The target is shikimate kinase from Acidaminococcus: MKNIIFIGMPGAGKTTIGKEVARTLAWPFFDSDVRLRERIHRDIKELFRESEAAFRQEETETLRELCQKEGIVLSCGGGVIKKAENVALLKHGGFLIFLDRSLEAIASSVDQMGRPLLSASKNRLKELYDERYALYLAAADLHISVRGGIKETVEAVLAALREQGVVEG

The starting design is a 78-residue minibinder: MREFTEEEKEQLRKLFLELGYSEEEIEEIFNDPEKFREVARIVALQYFDDDPVDVYEVAKEHGISFDLLYEVYELARQ

Modelled complex:
């Protein structure tokens, strides 16, 4: 039984959607960042004092552990797709869903004291989105456009999973 | 939310100016924990792809203490 794995930009709803999918299937839910912190028993800042590679290695070991499980729902941090070994672990370990929320919808999820988040002439959110979209798209087995609320998105995910034969009816 | 030192405020002020906040807005942000948390979420969306390595790199690029910027990142995740 394959795992169900969510990837996507911050603000796409990976954790919220993933928890509700897990609840509906009666499957355990994991968050890779939460599990990483549980595994290392020390402050993330201490890892970075060694090197950023030390953090990336702990990230990979966390994914290796989680991907050996069966029948879980996993929400991944955005950085996981930046290392080819991580993508390979995820693709072998489960069914990868890209939660694709539009840049505008992500931006509207916060209040910048009444100004539109995307109005600045130089906008790092747009730069990040442009840089990362292709990586998420290339890694994913399934793309879900997040257009409605949480309930609608969960229903779309479950319907697609059933259509793909990942979960039973 | 803890009190930031004047040096820490100056480091964050530069980042908030880059995001387009006015001096008056920045004063409000430091004096209102709810506003600060929302700005932390905006900082995280604008600079970090939910990735602590991005925090490390942005801190270096902007001359901000990594410990300080990581604290902002963690606040955004709450």
């Amino acid at each position: 039984m394959k795992n169900i794995i969510f990837i996507g930009m911050p603000g796409a709803g990976k954790t919220t959607i993933g928890k509700e999918v897990a609840r509906t299937l009666a499957w355990p839910f994991f968050d890779s960042d939460v599990r990483l912190r549980e595994r290392i028993h020390r402050d993330i800042k201490e890892l970075f004092r060694e090197s950023e590679a030390a953090f990336r290695q702990e990230e990979t070991e966390t994914l290796r552990e989680l991907c050996q499980k069966e029948g879980i729902v996993l929400s991944c941090g955005g950085g996981v797709i930046k290392k080819a070994e991580n993508v390979a672990l995820l693709k072998h370990g489960g069914f990868l869903i890209f939660l694709d929320r539009s840049l505008e919808a992500i931006a509207s999820s916060v209040d910048q004291m009444g100004r539109p988040l995307l109005s600045a002439s130089k906008n790092r959110l747009k730069e990040l989105y442009d840089e990362r979209y292709a990586l998420y798209l290339a890694a994913a087995d399934l793309h879900i456009s997040v257009r409605g609320g949480i309930k609608e998105t969960v229903e779309a995910v479950l319907a697609a999973l059933r259509e793909q034969g990942v979960v039973e009816g | 939310m803890r009190e930031f030192t004047e040096e820490e405020k100056e480091q964050l002020r530069k980042l908030f100016l880059e995001l387009g906040y006015s001096e008056e807005e920045i004063e409000e942000i430091f004096n209102d924990p709810e506003k600060f948390r929302e700005v932390a979420r905006i900082v995280a969306l604008q600079y970090f792809d939910d990735d602590p390595v991005d925090v490390y790199e942005v801190a270096k690029e902007h001359g901000i203490s990594f410990d300080l910027l990581y604290e902002v990142y963690e606040l955004a995740r709450q």

The helical binder spans the target's loops around P10 and G78, with target F48 and F55 on one side and V110, M113 and L125 on the other. Lysines and arginines dot the site. All structures and binding effects here are computed predictions, with no laboratory measurement behind them. Each variant is compared with its parent, the best design so far.

## Positions 44, 49 and 70

Do A to N at position 44, D to G at 49 and Y to W at 70 deserve priority? Binder A44 has no steady contact, D49 meets target G78, R132 and Y136, and binder Y70 meets target R37, I44 and K45.

Yes, predicted binding rises, and this becomes the parent. N44 grazes target P10, G49 replaces a salt bridge to target R132 with a backbone hydrogen bond, and W70 rests against target R37 and I44. No single mutation can take the credit.

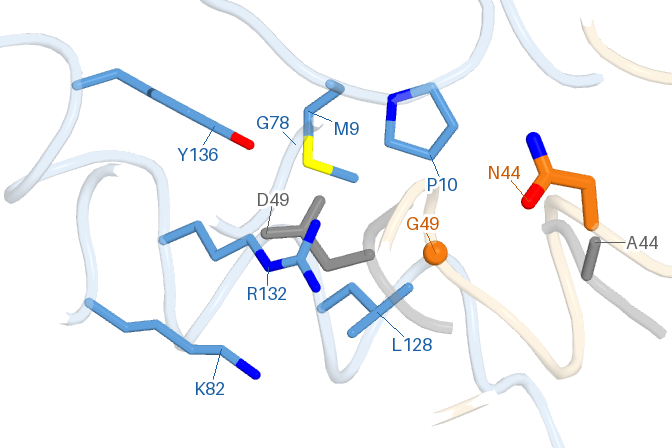
D to G at 49 and A to N at 44, with old side chains gray, new ones orange, and target residues including P10 and R132 blue. Throughout, dashed lines are the polar contacts of just the one model drawn; some don't hold up in repeat predictions, and the text doesn't count them.

## Positions 50, 53 and 56

True or false: D to S at position 50, V to D at 53 and Y to F at 56 favor binding? Binder D50 pairs with target K14, while V53 and Y56 both touch target F48.

False, predicted binding is far worse. No reliable pose emerges, so contacts cannot reveal why.

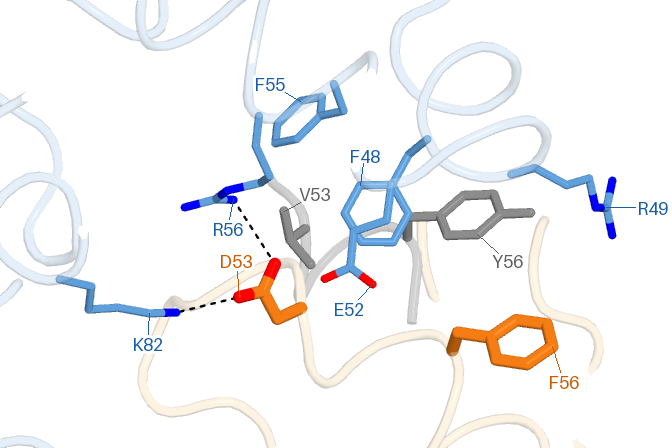
V to D at 53 and Y to F at 56, with target F48, E52 and F55.

## Position 53

Could V to D at position 53 alone boost binding? The valine nestles against target F48, E52 and F55.

No, predicted binding drops. The aspartate forms a salt bridge with target R56, which probably cannot repay the lost nonpolar packing.

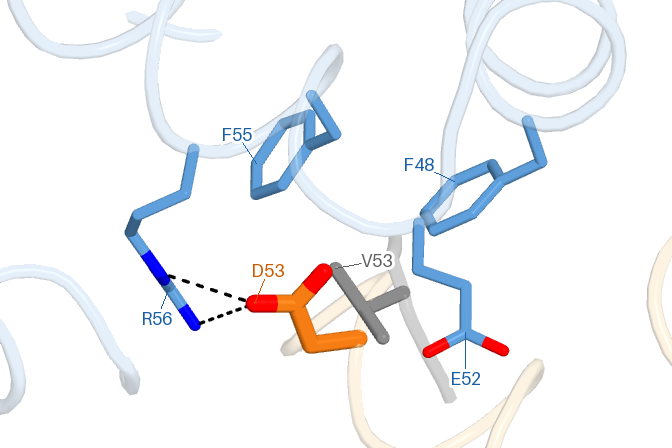
V to D at 53, with target F48, E52, F55 and R56.

## Positions 41, 56 and 77

Are R to L at position 41, Y to V at 56 and R to H at 77 likely to hurt? The original residues contact target V110, F48 and D31, respectively.

Yes, they are predicted to be harmful. L41 and H77 lack steady contacts, while V56 touches target F48 and E52. The pose shifts and binder D50 loses its salt bridge, so the cause may be spread out.

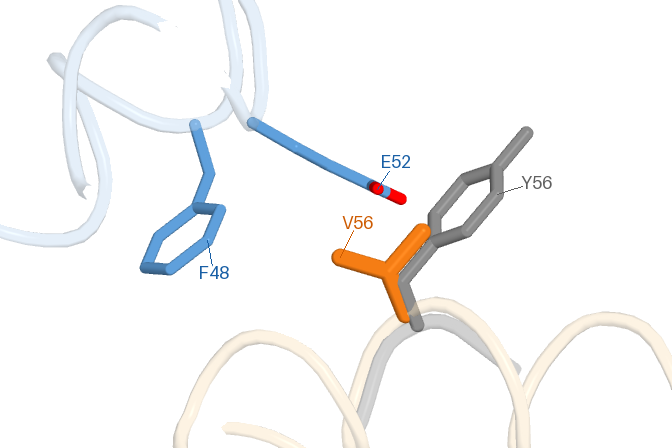
Y to V at 56 near target F48 and E52, with the old binder overlaid on the new pose.

## Positions 56, 67 and 73

What happens with Y to M at position 56, D to Q at 67 and Y to H at 73? The parent's residues engage target F48, K45 and D33, respectively.

Modelled binding decreases sharply. M56 moves to target F55, Q67 loses the salt bridge, and H73 keeps the hydrogen bond to target D33. The binder also shifts around target M113, which may contribute.

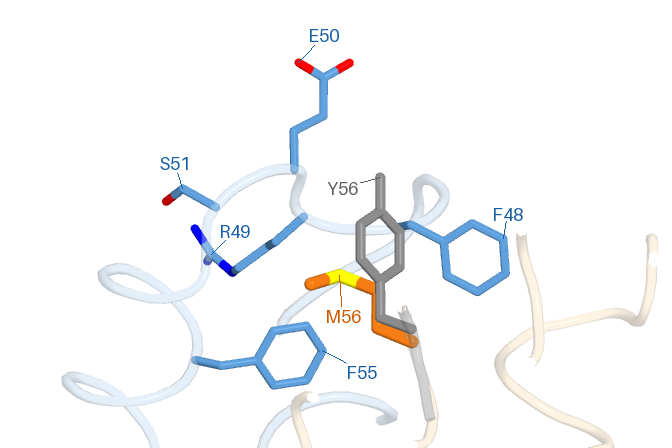
Y to M at 56, with target F48 and F55.

## Position 49

Is G to W at position 49 worth prioritizing? The glycine makes a backbone hydrogen bond to target R132.

No, predicted binding falls. The tryptophan reaches target M9, P10, L125, L128, Y129 and R132, but binder Q46 and D54 lose polar links to target R124. Its bulk may disturb the surrounding fit.

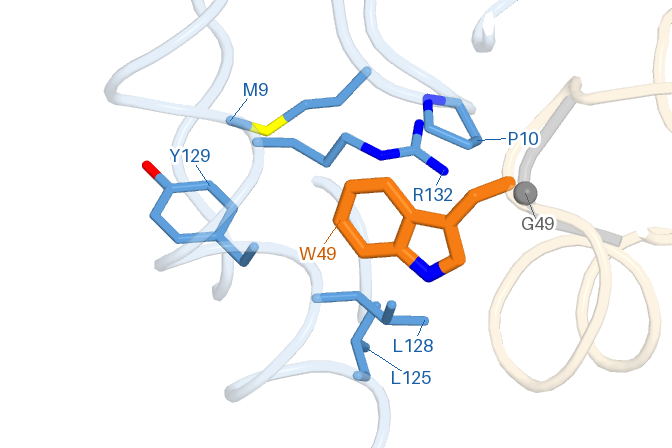
G to W at 49, with target P10, L128 and R132.

## Position 25

True or false: E to R at position 25 helps binding? The glutamate touches target M113 and pairs with target R115.

False, it is predicted to hinder binding. The arginine keeps the methionine contact but loses the salt bridge, a plausible cost of reversing the charge.

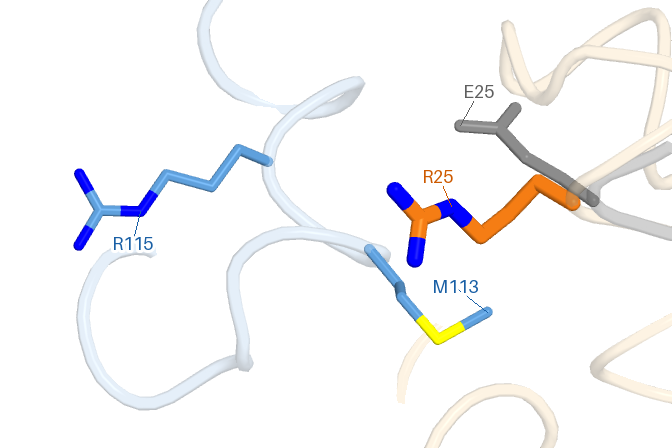
E to R at 25, with target M113 and R115.

## Positions 45, 51 and 56

Could L to E at position 45, D to E at 51 and Y to Q at 56 strengthen binding? Binder L45 sits among target P10, I106, V110 and L125. Binder D51 bridges target R56 and K82, and binder Y56 touches target F48.

No, predicted binding is far weaker, with no dependable pose. Putting charge in the leucine's oily niche is one suspect.

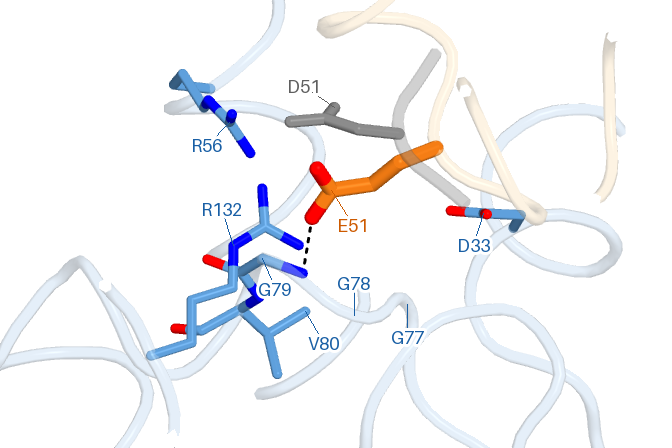
D to E at 51, with target R56 and G79.

## Positions 50, 53 and 70

Would D to S at position 50, V to S at 53 and W to Y at 70 do harm? The aspartate pairs with target K14, the valine touches target F48, E52 and F55, and the tryptophan covers target R37 and I44.

Yes, the predicted loss is large. S50 only brushes the target's loops, S53 keeps target F48 and hydrogen-bonds to target K82, and Y70 touches target I44 and K45. Loosening neighboring anchors together may be responsible.

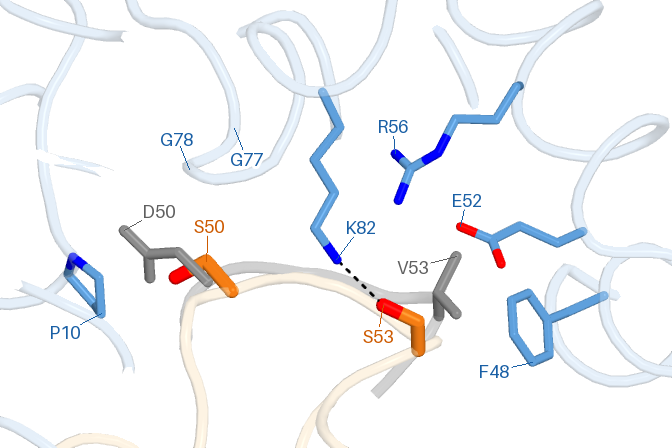
D to S at 50 and V to S at 53, with target P10, F48 and K82.

## Position 45

What does L to P at position 45 do? The leucine lies against target P10, I106, V110 and L125.

Predicted binding plunges, and the binder cannot be placed with confidence. Proline probably both disrupts the helix and removes hydrophobic packing.

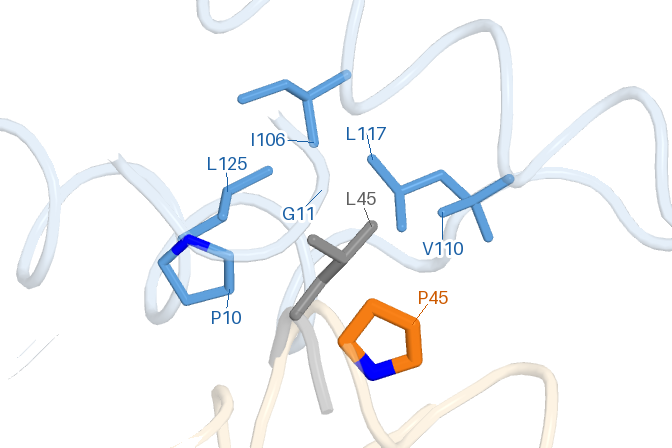
L to P at 45, with target P10, I106, V110 and L125.

## Position 46

Should Q to I at position 46 get priority? The glutamine touches target L117 and hydrogen-bonds to the backbone of target R124 and L125.

Yes, predicted binding rises, making this the new parent. The isoleucine settles against target S121 and R124, and binder Y47 also meets that arginine. Nonpolar packing may suit this spot better, since arginine has a long hydrocarbon stem.

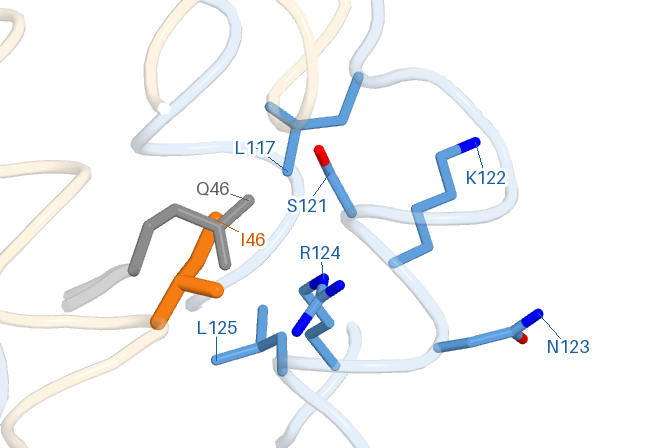
Q to I at 46, with target L117, S121 and R124.

## Positions 18, 50 and 70

True or false: E to K at position 18, D to S at 50 and W to Y at 70 favor binding? Binder E18 skims target R124, D50 pairs with target K14, and W70 now touches target I44 and K45.

False, predicted binding is about the same, so the parent stays. K18 has no steady contact, and Y70 keeps target I44. S50 loses the salt bridge but holds the backbone hydrogen bond to target G78, which may matter more.

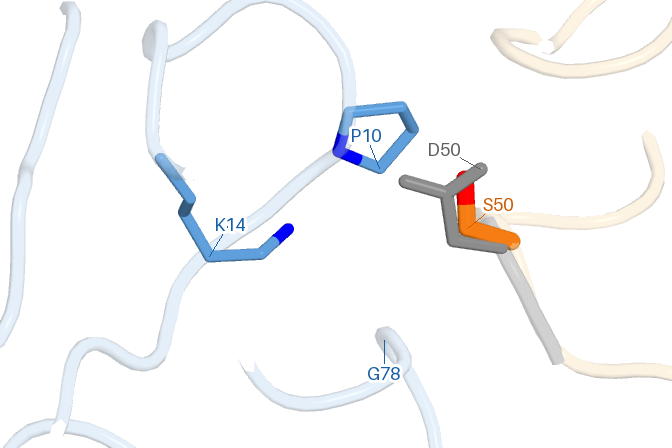
D to S at 50, with target P10, K14 and G78.

## Positions 18, 49 and 50

Could E to Y at position 18, G to L at 49 and D to E at 50 tighten binding? Binder E18 grazes target R124, while G49 and D50 make backbone hydrogen bonds to target R132 and G78.

No, modelled binding weakens. Y18 finds target L117, L49 brushes target P10, and E50 trades target K14 for K82 and R132. The pose shifts, suggesting that larger residues fit this binder loop poorly.

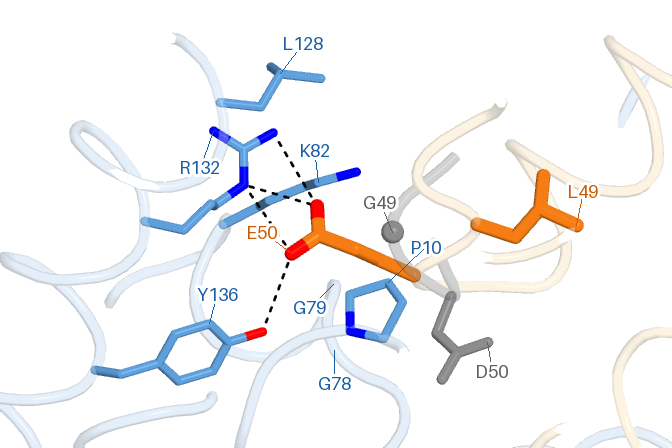
D to E at 50 and G to L at 49, with target P10, K82 and R132.

## Position 21

Is Y to F at position 21 likely to be harmful? The tyrosine leans on target M113.

No, it is predicted to be neutral, and the parent is kept. Phenylalanine touches target Q112 and M113, so the hydroxyl seems dispensable.

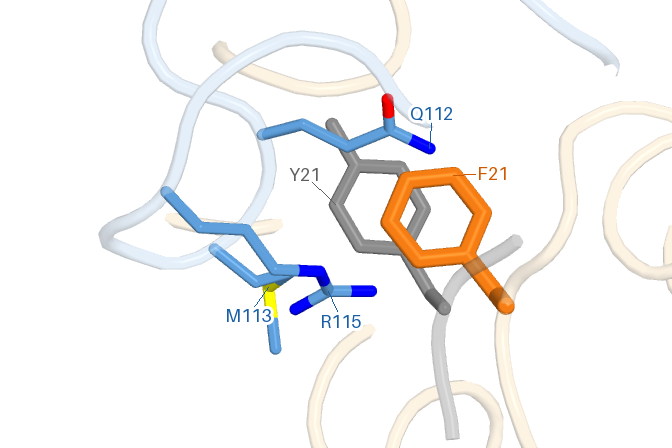
Y to F at 21, with target Q112 and M113.

## Position 20

How does binding respond to G to L at position 20? The glycine lightly contacts target R115 and L118.

Predicted binding decreases. The leucine hardly reaches target A120, and binder L19 loses a hydrogen bond to target S121. This loop may need glycine's backbone freedom.

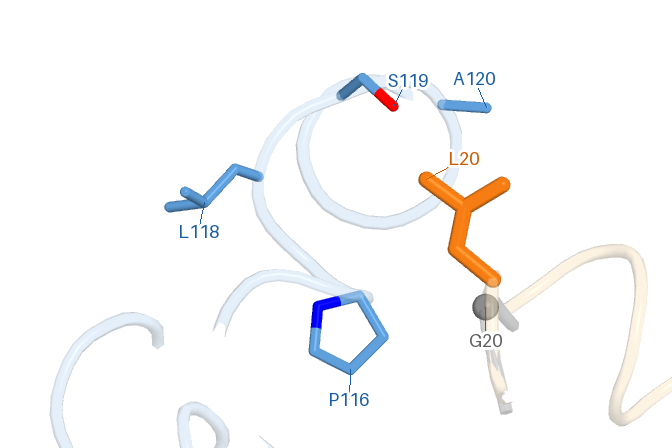
G to L at 20, with target L118 and A120.

## Position 74

Does E to I at position 74 merit priority? The glutamate forms a salt bridge with target R37.

Yes, predicted binding rises, and the mutation is kept. The isoleucine lies against that arginine, and binder F66 gains contact with target I44. Packing may be worth more here than the charge pair.

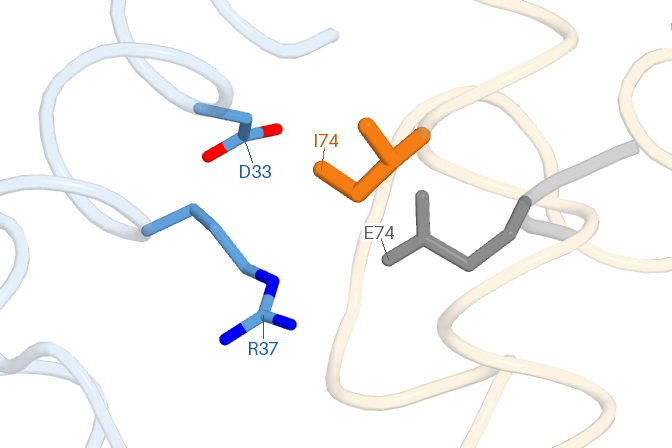
E to I at 74, with target D33 and R37.

## What the predictions favor

The best design overall is: MREFTEEEKEQLRKLFLELGYSEEEIEEIFNDPEKFREVARIVNLIYFGDDPVDVYEVAKEHGISFDLLWEVYILARQ

It carries N44, I46, G49, W70 and I74, and is predicted to bind far better than the start, with a confidently modelled interface.

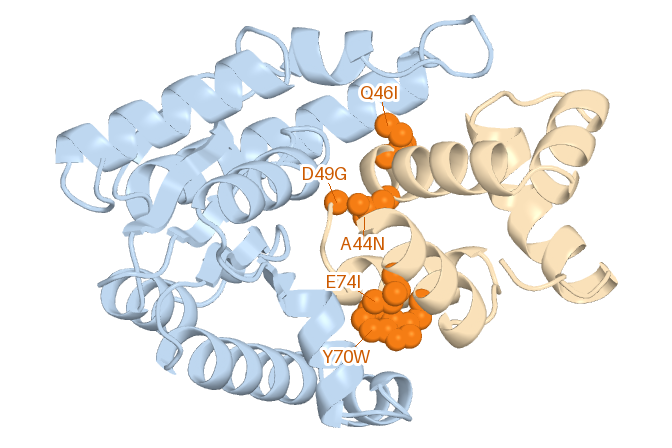
The final complex, with the target pale blue, the binder pale orange and side chains that differ from the start as orange spheres.

The predictions favor nonpolar binder side chains at several anchors: L45 against target P10, I106 and L125, I46 against target R124, V53 against target F48 and F55, and I74 against target R37. Either tyrosine or phenylalanine serves at binder position 21. Binder Y56 seems worth keeping, though it is never changed alone.

They also favor compact binder loops, with glycine at 20 and 49 and a short residue at 50 that keeps its backbone bond to target G78. Acidic binder residues complement the target's charges, with E25 facing target R115 and, on less direct evidence, D51 facing target R56 and K82. The changes to avoid are proline at 45, aspartate at 53, charge reversal at 25 and bulk in place of those glycines, even when it adds contacts.